Target, a cytochrome P460 domain-containing protein from Steroidobacter (possibly only one domain of it): MLLGQSASSEGTPAAAAPTTDRVGFPKDYRTRFKVLGVIVKEQALRVSTVYGNEQAATVTSRDHLPFPEGSIILVEFSDALRDANNQVVRDANGALQRGEVDHIDVMKRGKGFGETYGENRSGEWEFTGYRLDGSYTTPPEKSAQCAACHRTAGPENDFVFRMRAAPARM
Starting binder, a minibinder of 83 residues: MVELRFTLESFKEFKALIAAFKEYLKENGEDAGEELGDIIVDLDAPFDPDEDGEGTADFIFEDEELAERFEKLAEEFMREYRR

The predicted pose of the binder on its target:
């Protein structure tokens, strides 16, 4: 999974990318989607939580690839939770906890998706980034970087970096 | 879990690093696709294919020994790439 943000372009044409948002803002993802993994970034003081919808969650090993059509995978980027004294809050095991959400990056698999990325195409995935109010952090026309990065994961991984950093069975 | 963080001078450098790691894995008789798929890669903007620039990449490994091998490879790669 590409976990990054693009700076907005100053009116310079972006690399080839979709002109419409076929991903869509994933309403209520915290209750509708399954947690696929949690990444605690100690040095950055951030927590990333990976969610997948019902389709994406059926893929639990390489044998299940490719992801089903309609799969949605998203990463929620949160700052670490802080107390009133601006100190990070840790749970009983010493792990950072999620604070305010900065944004979400979302990818969706669909028939015919990704064709507009050209040489940067990562299979049939398209990418968007949002703030929680639904405004864009990465609109579809600025998503070529996402596709280019996911291309490096290769077709053997259906262009997805899998999340095995957190125990799924805890 | 080991978190490795690098500042990369361009998206081209990132792609070349990934390619070098895949080749390293193949040379050691490992399944490059499987190993790469088990690593978490996180890029902080502003990597852009058309407006290439400096960015930060986080690589997160469950396998501590693989992380040590990647770190050594990445350091050698970046020295050679940037010369």
């Amino acid at each position: 999974m590409l976990l990054g943000q693009s700076a907005s372009s100053e009116g310079t044409p972006a690399a080839a990318a979709p002109t419409t948002d076929r991903v869509g803002f994933p309403k209520d993802y915290r209750t509708r989607f399954k947690v696929l993994g949690v990444i605690v970034k100690e040095q950055a003081l951030r927590v990333s939580t990976v969610y997948g919808n019902e389709q994406a969650a059926t893929v639990t090993s390489r044998d299940h690839l490719p992801f089903p059509e309609g799969s949605i995978i998203l990463v929620e980027f949160s700052d670490a939770l802080r107390d009133a004294n601006n100190q990070v809050v840790r749970d009983a095991n010493g792990a950072l906890q999620r604070g305010e959400v900065d944004h979400i990056d979302v990818m969706k698999r669909g028939k015919g998706f990704g064709e507009t990325y050209g040489e940067n195409r990562s299979g049939e995935w398209e990418f968007t980034g949002y703030r929680l109010d639904g405004s864009y952090t990465t609109p579809p026309e600025k998503s070529a970087q996402c596709a280019a990065c996911h291309r490096t994961a290769g077709p053997e991984n259906d262009f997805v970096f899998r999340m095995r950093a957190a125990p799924a069975r805890m | 879990m080991v978190e490795l963080r690098f500042t990369l001078e361009s998206f081209k450098e990132f792609k070349a690093l990934i390619a070098a790691f895949k080749e390293y894995l193949k040379e050691n008789g490992e399944d490059a696709g499987e190993e790469l798929g088990d690593i978490i890669v996180d890029l902080d903007a502003p990597f852009d294919p058309d407006e290439d620039g400096e960015g930060t990449a986080d690589f997160i490994f469950e396998d501590e020994e693989l992380a040590e091998r990647f770190e050594k490879l990445a350091e050698e790669f970046m020295r050679e790439y940037r010369r």

The binder settles over a surface with three parts. One is a target helix running from Ala144 to Ala153, whose exposed face offers small or modest side chains such as Ala148, Cys149 and Thr152. Beside it lies a strand with Ile39 and Lys41. Around these sit loops, one at Pro13 to Ala15 and another holding Phe161 and Arg162. The binder brings helix 1 (Phe11, Phe14, Ile18) to the target's helix, helix 2 (Glu34, Leu36, Gly37, Asp38) to Arg62, Phe161 and Arg162, and several acids to Lys41. No one has made or tested any of these binders; the structures and the effects on binding are all computed. Each step below alters the running best, the most favorably predicted design up to that point.

Q: Is binding to the target diminished in the I40A variant?

A: Yes, it is predicted to be greatly diminished, so the running best keeps Ile40. This residue sits on the binder's strand 2 and rests against the target's Ile39 and Met163. With alanine there, the model no longer finds a reliable placement for the binder. Alanine offers much less hydrophobic surface, which may be why the mutation is costly in this background.

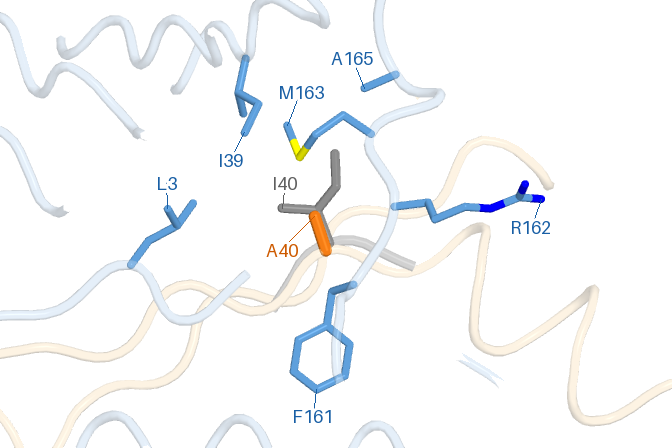
I40A, laid onto the earlier design's pose, with the old side chain gray, the new one orange and the target's Leu3, Ile39, Phe161, Arg162, Met163 and Ala165 blue. Only one of the repeated predictions is pictured each time, with dashes for its possible hydrogen bonds; the text follows the consensus of the predictions, so the two can differ.

Q: Is the combined effect of K15E, I40A and D50N on affinity positive, negative, or null?

A: Positive, by prediction, and all three mutations enter the running best. Position 15, on helix 1, changes from a lysine grazing the target's Thr152 to a glutamate in a salt bridge with Arg151. Ala40 only brushes Ile39. In the loop, Asp50 gives up a side-chain hydrogen bond to the backbone of Ala15, though Asn50 still lies against that residue. Since I40A does badly alone, its partners probably compensate, perhaps through the new charge pairing at Glu15; the step cannot say which partner matters.

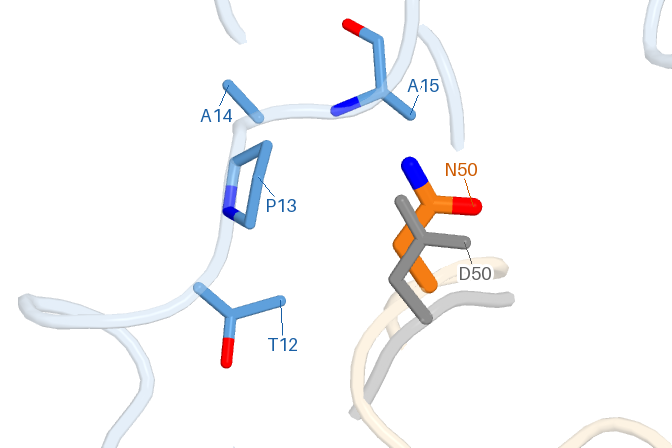
D50N in the binder, with the target's Thr12, Pro13, Ala14 and Ala15.

Q: Indicate whether F47P raises, lowers, or preserves binding to the target.

A: It is predicted to lower it, and Phe47 stays. This loop residue merely grazes the target's Gln145, whereas Pro47 forms a hydrogen bond to Gln145 through its backbone. The whole pose shifts, however. Lys22 and Glu30 find new salt bridges with Glu156 and Arg62, while Glu15 loses its pairing with Arg151 and Met1 leaves Ile39. The gains and losses are mixed, and the contacts alone do not explain the result.

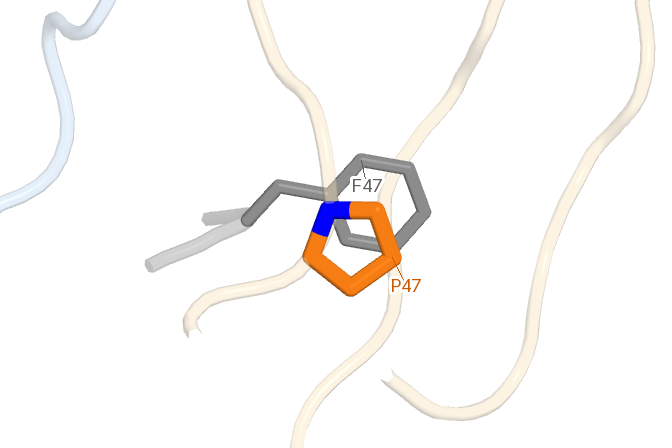
F47P, with the old binder laid onto the new pose; no target residue is close enough to be drawn.

Q: I'd welcome your opinion on whether G37E, I39F and P49I together push the affinity of the binder up or down.

A: Down, and by a wide margin in the prediction; none is kept. Gly37 on helix 2 and Ile39 just after it both hold the target's Arg162 through backbone-to-backbone hydrogen bonds, and Gly37 reaches Met163 the same way. Pro49, in a loop, nestles against Asn120, Ala144, Gln145 and Ala148. With all three replaced, no dependable pose emerges. Glutamate is far bulkier than glycine and may crowd the spot, but the step does not separate the three.

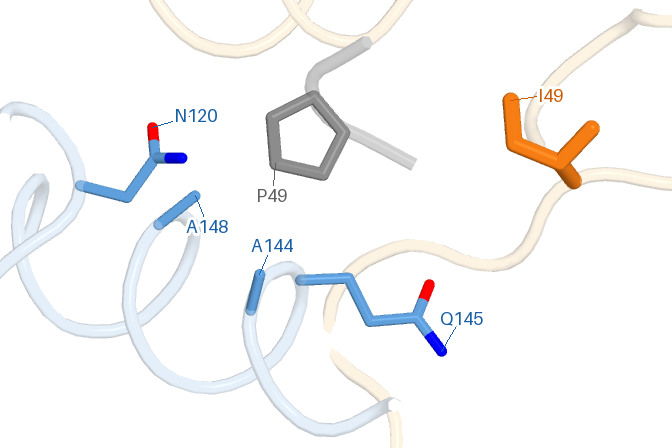
P49I, laid onto the earlier design's pose, with the target's Asn120, Ala144, Gln145 and Ala148.

Q: Is the set E34T, L36M and P49I a gain-of-affinity substitution?

A: No, affinity is predicted to stay about the same, and the running best is left as it was. On helix 2, Thr34 only skims the target's Arg62, where Glu34 lies firmly against it, and Met36 touches Ala153 and Phe161 more lightly than Leu36 does. Ile49 keeps Gln145 and adds a backbone hydrogen bond to it, but gives up its other neighbors. New backbone bonds from Phe47 and Asp48 to Gln145 may offset these losses.

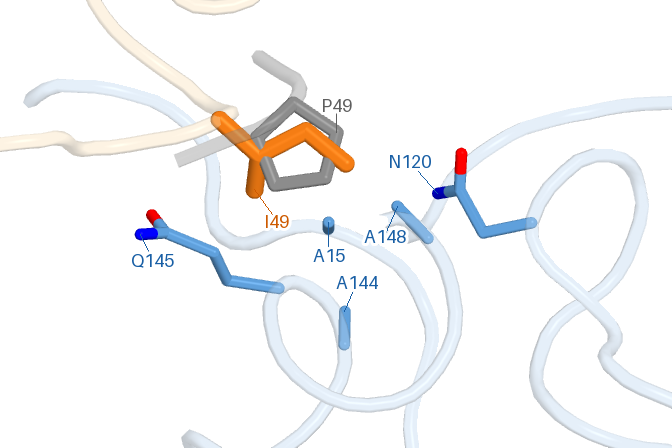
P49I in the binder, with the target's Ala15, Asn120, Ala144, Gln145 and Ala148.

Q: Could G37S, D38E and A45G together boost the avidity of the binder for the target?

A: Yes, they are predicted to boost binding, and all three join the running best. Ser37 gives up glycine's backbone bonds to Arg162 and Met163 but lightly touches Arg62, Asn157, Phe161 and Arg162. Glu38 loses the salt bridge that Asp38 makes with Arg164. Gly45, in a loop, now brushes Gln145. Elsewhere, Phe47 gains a backbone hydrogen bond to Gln145 and Ile60 comes to rest on Lys41. On paper the losses look as large as the gains, so the contacts leave the improvement unexplained.

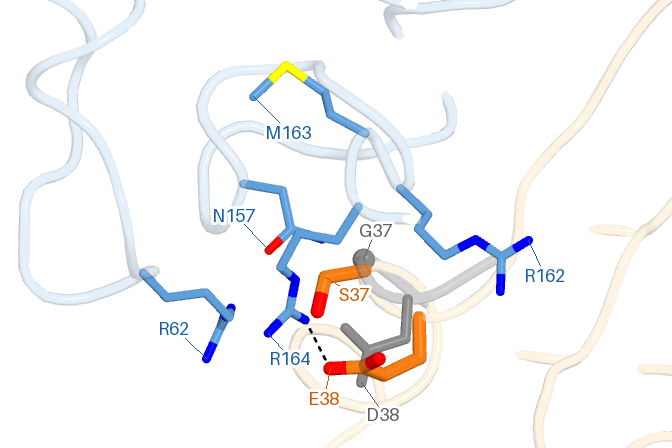
G37S and D38E in the binder, with the target's Arg62, Asn157, Arg162, Met163 and Arg164.

Q: Is binding to the target diminished in the variant carrying M1K, E3Q and E38D?

A: Yes, it is predicted to be much diminished, and the running best does not change. Glu3, on strand 1, lies against the target's Lys41 and Gln43, and its side chain hydrogen-bonds to the backbone of Glu42 and Gln43; Gln3 only skims this stretch. Lys1 loses Met1's slight contact with Val40 and Arg162. Asp38 regains the salt bridge with Arg164, yet that does not rescue the design. Losing a negative charge beside Lys41 is a plausible part of the cost.

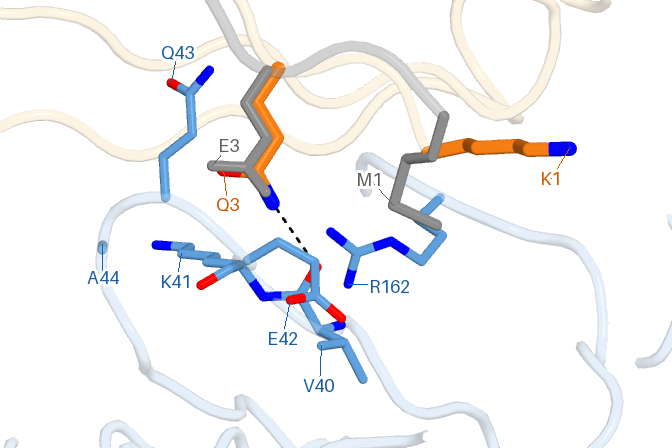
M1K and E3Q in the binder, with the target's Val40, Lys41, Glu42, Gln43, Ala44 and Arg162.

Q: Is the effect of F14Y on affinity positive, negative, or null?

A: Negative, and strongly so in the prediction; Phe14 remains. It sits on helix 1 with its ring against the target's Cys149 and Thr152. Tyrosine keeps the aromatic ring and adds one hydroxyl, yet the model loses any trustworthy pose. This is a single mutation, so the effect belongs to it alone. Probably this snug contact has no good place for an extra polar group.

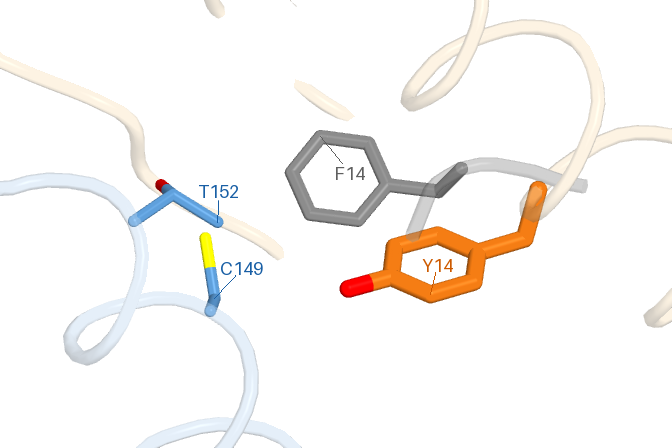
F14Y in the binder, with the target's Cys149 and Thr152.

Q: Indicate whether M1Q, I18F and E62D together raise, lower, or preserve binding to the target.

A: They are predicted to lower it, and none is carried forward. Gln1 gains a side-chain hydrogen bond to the backbone of the target's Val40. Phe18, on helix 1, keeps Ile18's contact with Thr152 and adds Phe161. Asp62, however, loses touch with the target altogether, where Glu62 forms a salt bridge with Arg162. Aspartate has the same charge on a shorter side chain, so reach may be the trouble, though the three mutations are not separated.

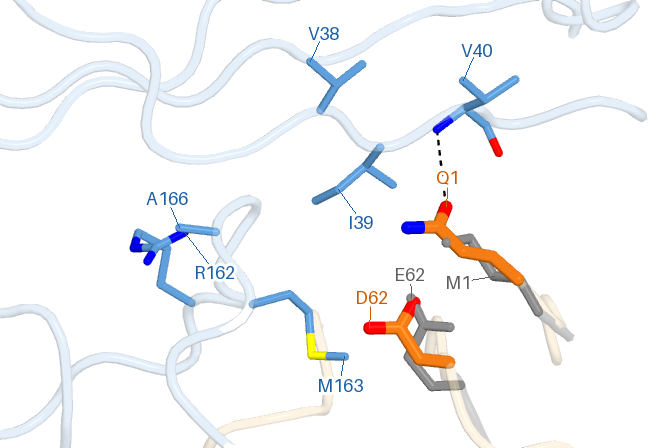
M1Q and E62D in the binder, with the target's Val38, Ile39, Val40, Arg162, Met163 and Ala166.

Q: I'd welcome your opinion on whether F11M pushes the affinity of the binder up or down.

A: Up, according to the prediction, and Met11 enters the running best. On helix 1, Phe11 rests against the target's Ala148 and Cys149; Met11 keeps Ala148 and exchanges Cys149 for Gln145. Nearby, Glu15 settles on Thr152 and Ser37 on Arg62, while Ile60 lets go of Lys41. Methionine is hydrophobic but more flexible than phenylalanine, which may let it fit this shallow helix face better.

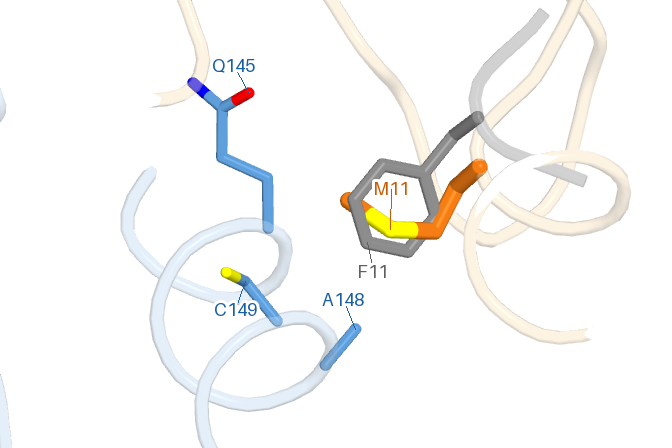
F11M in the binder, with the target's Gln145, Ala148 and Cys149.

Q: Is the set L36D, D42Q and E62M a gain-of-affinity substitution?

A: No, it is predicted to reduce affinity sharply, and the running best stands. Leu36 lies near the target's Ala153 and Phe161, a place where a charged aspartate seems ill suited. Asp42, on strand 2, forms a salt bridge with Lys41, and Glu62 forms one with Arg162; the glutamine and methionine carry no charge to replace them. The model reaches no reliable pose, and the blame cannot be divided among the three.

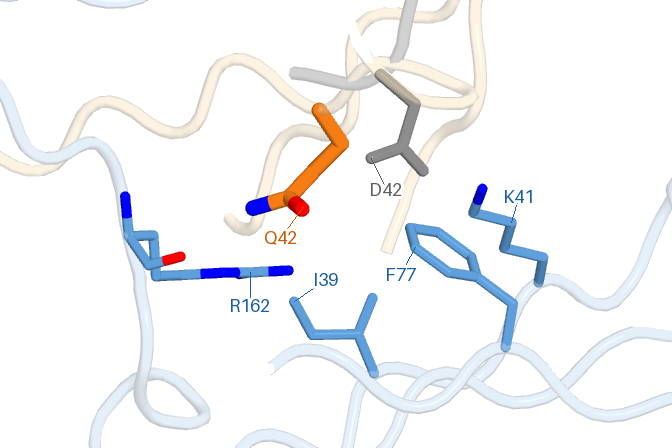
D42Q, laid onto the earlier design's pose, with the target's Ile39, Lys41, Phe77 and Arg162.

Q: Could E15H, D48F and E62G together boost the avidity of the binder for the target?

A: No, they are predicted to reduce binding greatly, and all three are dropped. Glu15 rests on the target's Thr152, Asp48 lightly meets Ala14 and Ala15 from its loop, and Glu62 pairs with Arg162 while lying against Ala166. The altered binder has no pose the model trusts. Glycine has no side chain with which to hold Arg162, a likely loss, but the other two mutations may contribute as well.

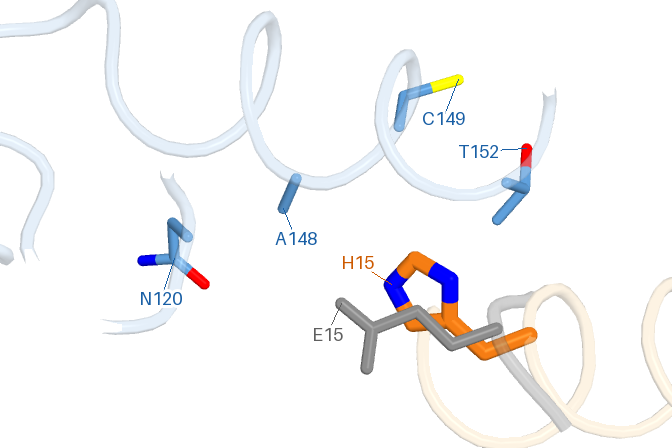
E15H in the binder, with the target's Asn120, Ala148, Cys149 and Thr152.

Q: Is binding to the target diminished in the S37L variant?

A: Yes, the prediction has it falling steeply, so Ser37 is retained. Serine, on helix 2, lies against the target's Arg62. Leucine finds no lasting partner, and the binder shifts: Ala40 leaves Arg162, Pro49 leaves Ala15 and Glu51 leaves Thr12. This is a lone mutation, so the change is its own doing. A larger, greasy side chain probably does not suit this position beside a charged arginine.

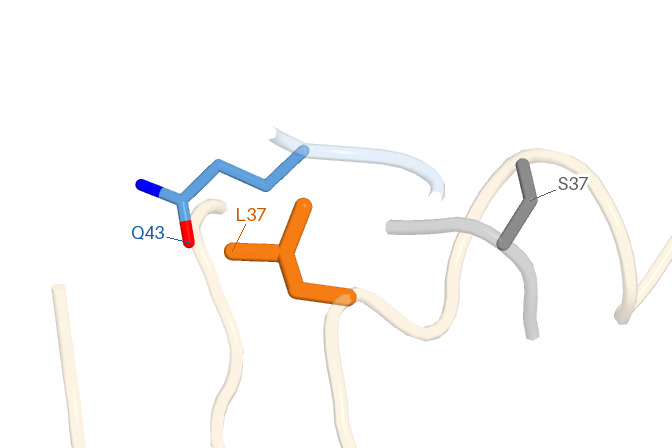
S37L, with the old binder laid onto the new pose and the target's Gln43 drawn.

Q: Is the combined effect of M11S, S37V and D48N on affinity positive, negative, or null?

A: Negative, and by a large predicted margin; the running best is unchanged. Met11 rests on the target's Gln145 and Ala148, Ser37 on Arg62, and Asp48 grazes Ala14 and Ala15. With all three altered, the model cannot place the binder with confidence. Serine at position 11 gives up most of methionine's hydrophobic surface, which may weaken the hold on the helix, but its share of the damage is unknown.

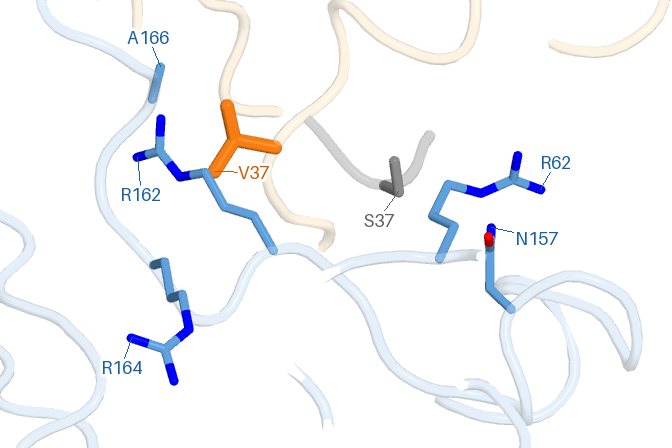
S37V, laid onto the earlier design's pose, with the target's Arg62, Asn157, Arg162, Arg164 and Ala166.

Q: Indicate whether L36S raises, lowers, or preserves binding to the target.

A: It is predicted to lower it severely, and Leu36 stays. On helix 2 this leucine touches several target residues, among them Thr152, Ala153 and Phe161. Ser36 ends up against Ala166 instead, in a shifted pose where Ile39 loses its backbone bonding with Arg162 and Ser37 loses Arg62. A new salt bridge from Lys22 to Glu156 does not make up for this. The small polar serine likely cannot supply the hydrophobic contact that leucine gives.

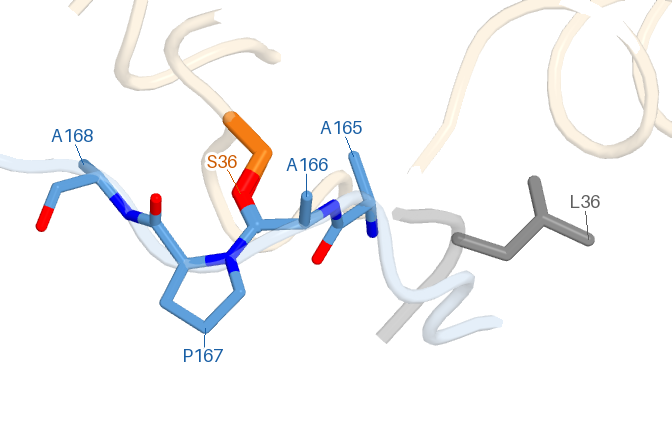
L36S, with the old binder laid onto the new pose and the target's Ala165, Ala166, Pro167 and Ala168.

Q: I'd welcome your opinion on whether R5L, F47P and I60S together push the affinity of the binder up or down.

A: Up, in the prediction, and all three become part of the running best. On strand 1, Arg5 only brushes the target's Ala44, while Leu5 rests on Gln43. Pro47 gives up Phe47's backbone hydrogen bond to Gln145, and Ser60, on strand 3, touches Ile39 more lightly than Ile60 does. Glu38 gains a backbone hydrogen bond to Arg162. F47P alone fares worse in an earlier background, so its value seems to depend on its surroundings; which mutation helps here is not resolved.

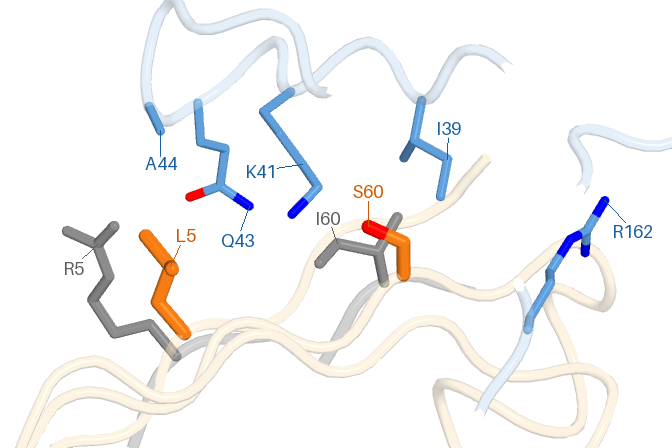
R5L and I60S in the binder, with the target's Ile39, Lys41, Gln43, Ala44 and Arg162.

Q: Is the set L36F, A40Q and P49F a gain-of-affinity substitution?

A: No, it is predicted to cut affinity heavily, and none of it is kept. Leu36 rests on the target's Ala153 and Phe161, but Phe36 lands on a different patch, Val59 to Ser61 with Leu65 and Arg162. Gln40 moves to Arg164, and Phe49 loses every neighbor Pro49 has. The binder shifts, and Met11 leaves Gln145. Three larger side chains at once may simply not fit the original arrangement.

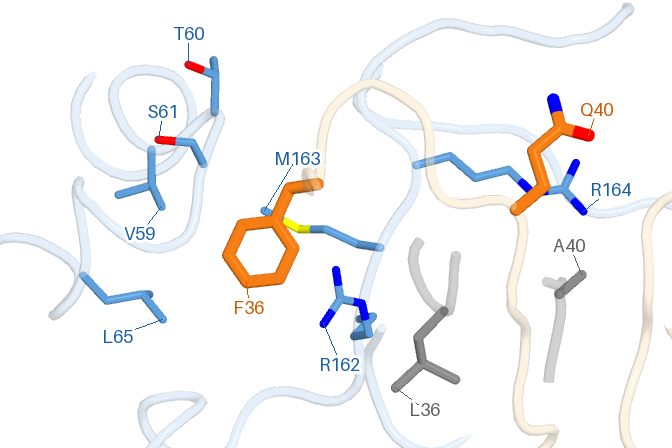
L36F and A40Q, with the old binder laid onto the new pose and the target's Val59, Thr60, Ser61, Leu65, Arg162, Met163 and Arg164.

The overall best is therefore the design that took in R5L, F47P and I60S, predicted to bind far better than the start: MVELLFTLESMKEFEALIAAFKEYLKENGEDAGEELSEIAVDLDGPPDPNEDGEGTADFSFEDEELAERFEKLAEEFMREYRR

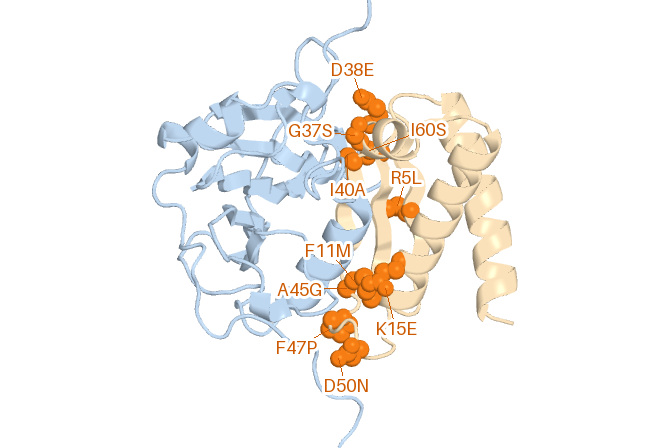
The whole final complex, with the target pale blue, the binder pale orange and the side chains that differ from the start shown as orange spheres.

Q: What does this target want from a binder?

A: The predictions favor a hydrophobic ridge on helix 1 against the target's Gln145 to Thr152. Phe14 should stay, since even tyrosine fails there alone; methionine beats phenylalanine at position 11; Ile18 looks worth keeping, though phenylalanine there was tried only in company. Position 36 favors leucine facing Ala153 and Phe161: serine alone fails, aspartate and phenylalanine appear in failing sets, and methionine sits in a neutral one. Position 37, beside Arg62, favors a small serine over leucine, with valine and glutamate also doing poorly in sets.

Acids suit the basic residues: Glu3, Asp42 and Asp58 at Lys41, and Glu62 at Arg162. Sets that replace Glu3, Asp42 or Glu62 all do worse, though none isolates a single acid, and Asp58 was never changed. In the loop, Pro49 touches the target's helix, and Asp48 and Asn50 meet Pro13 to Ala15; replacing Pro49 ranges from neutral to very poor, always in company. What to avoid, then, is polar groups within the hydrophobic ridge, bulk at position 37, and the loss of acids near Lys41 and Arg162. Positions 40 and 47 add a caution: alanine and proline there do badly alone, yet each belongs to a set that improves the prediction, so a mutation is best judged in its background.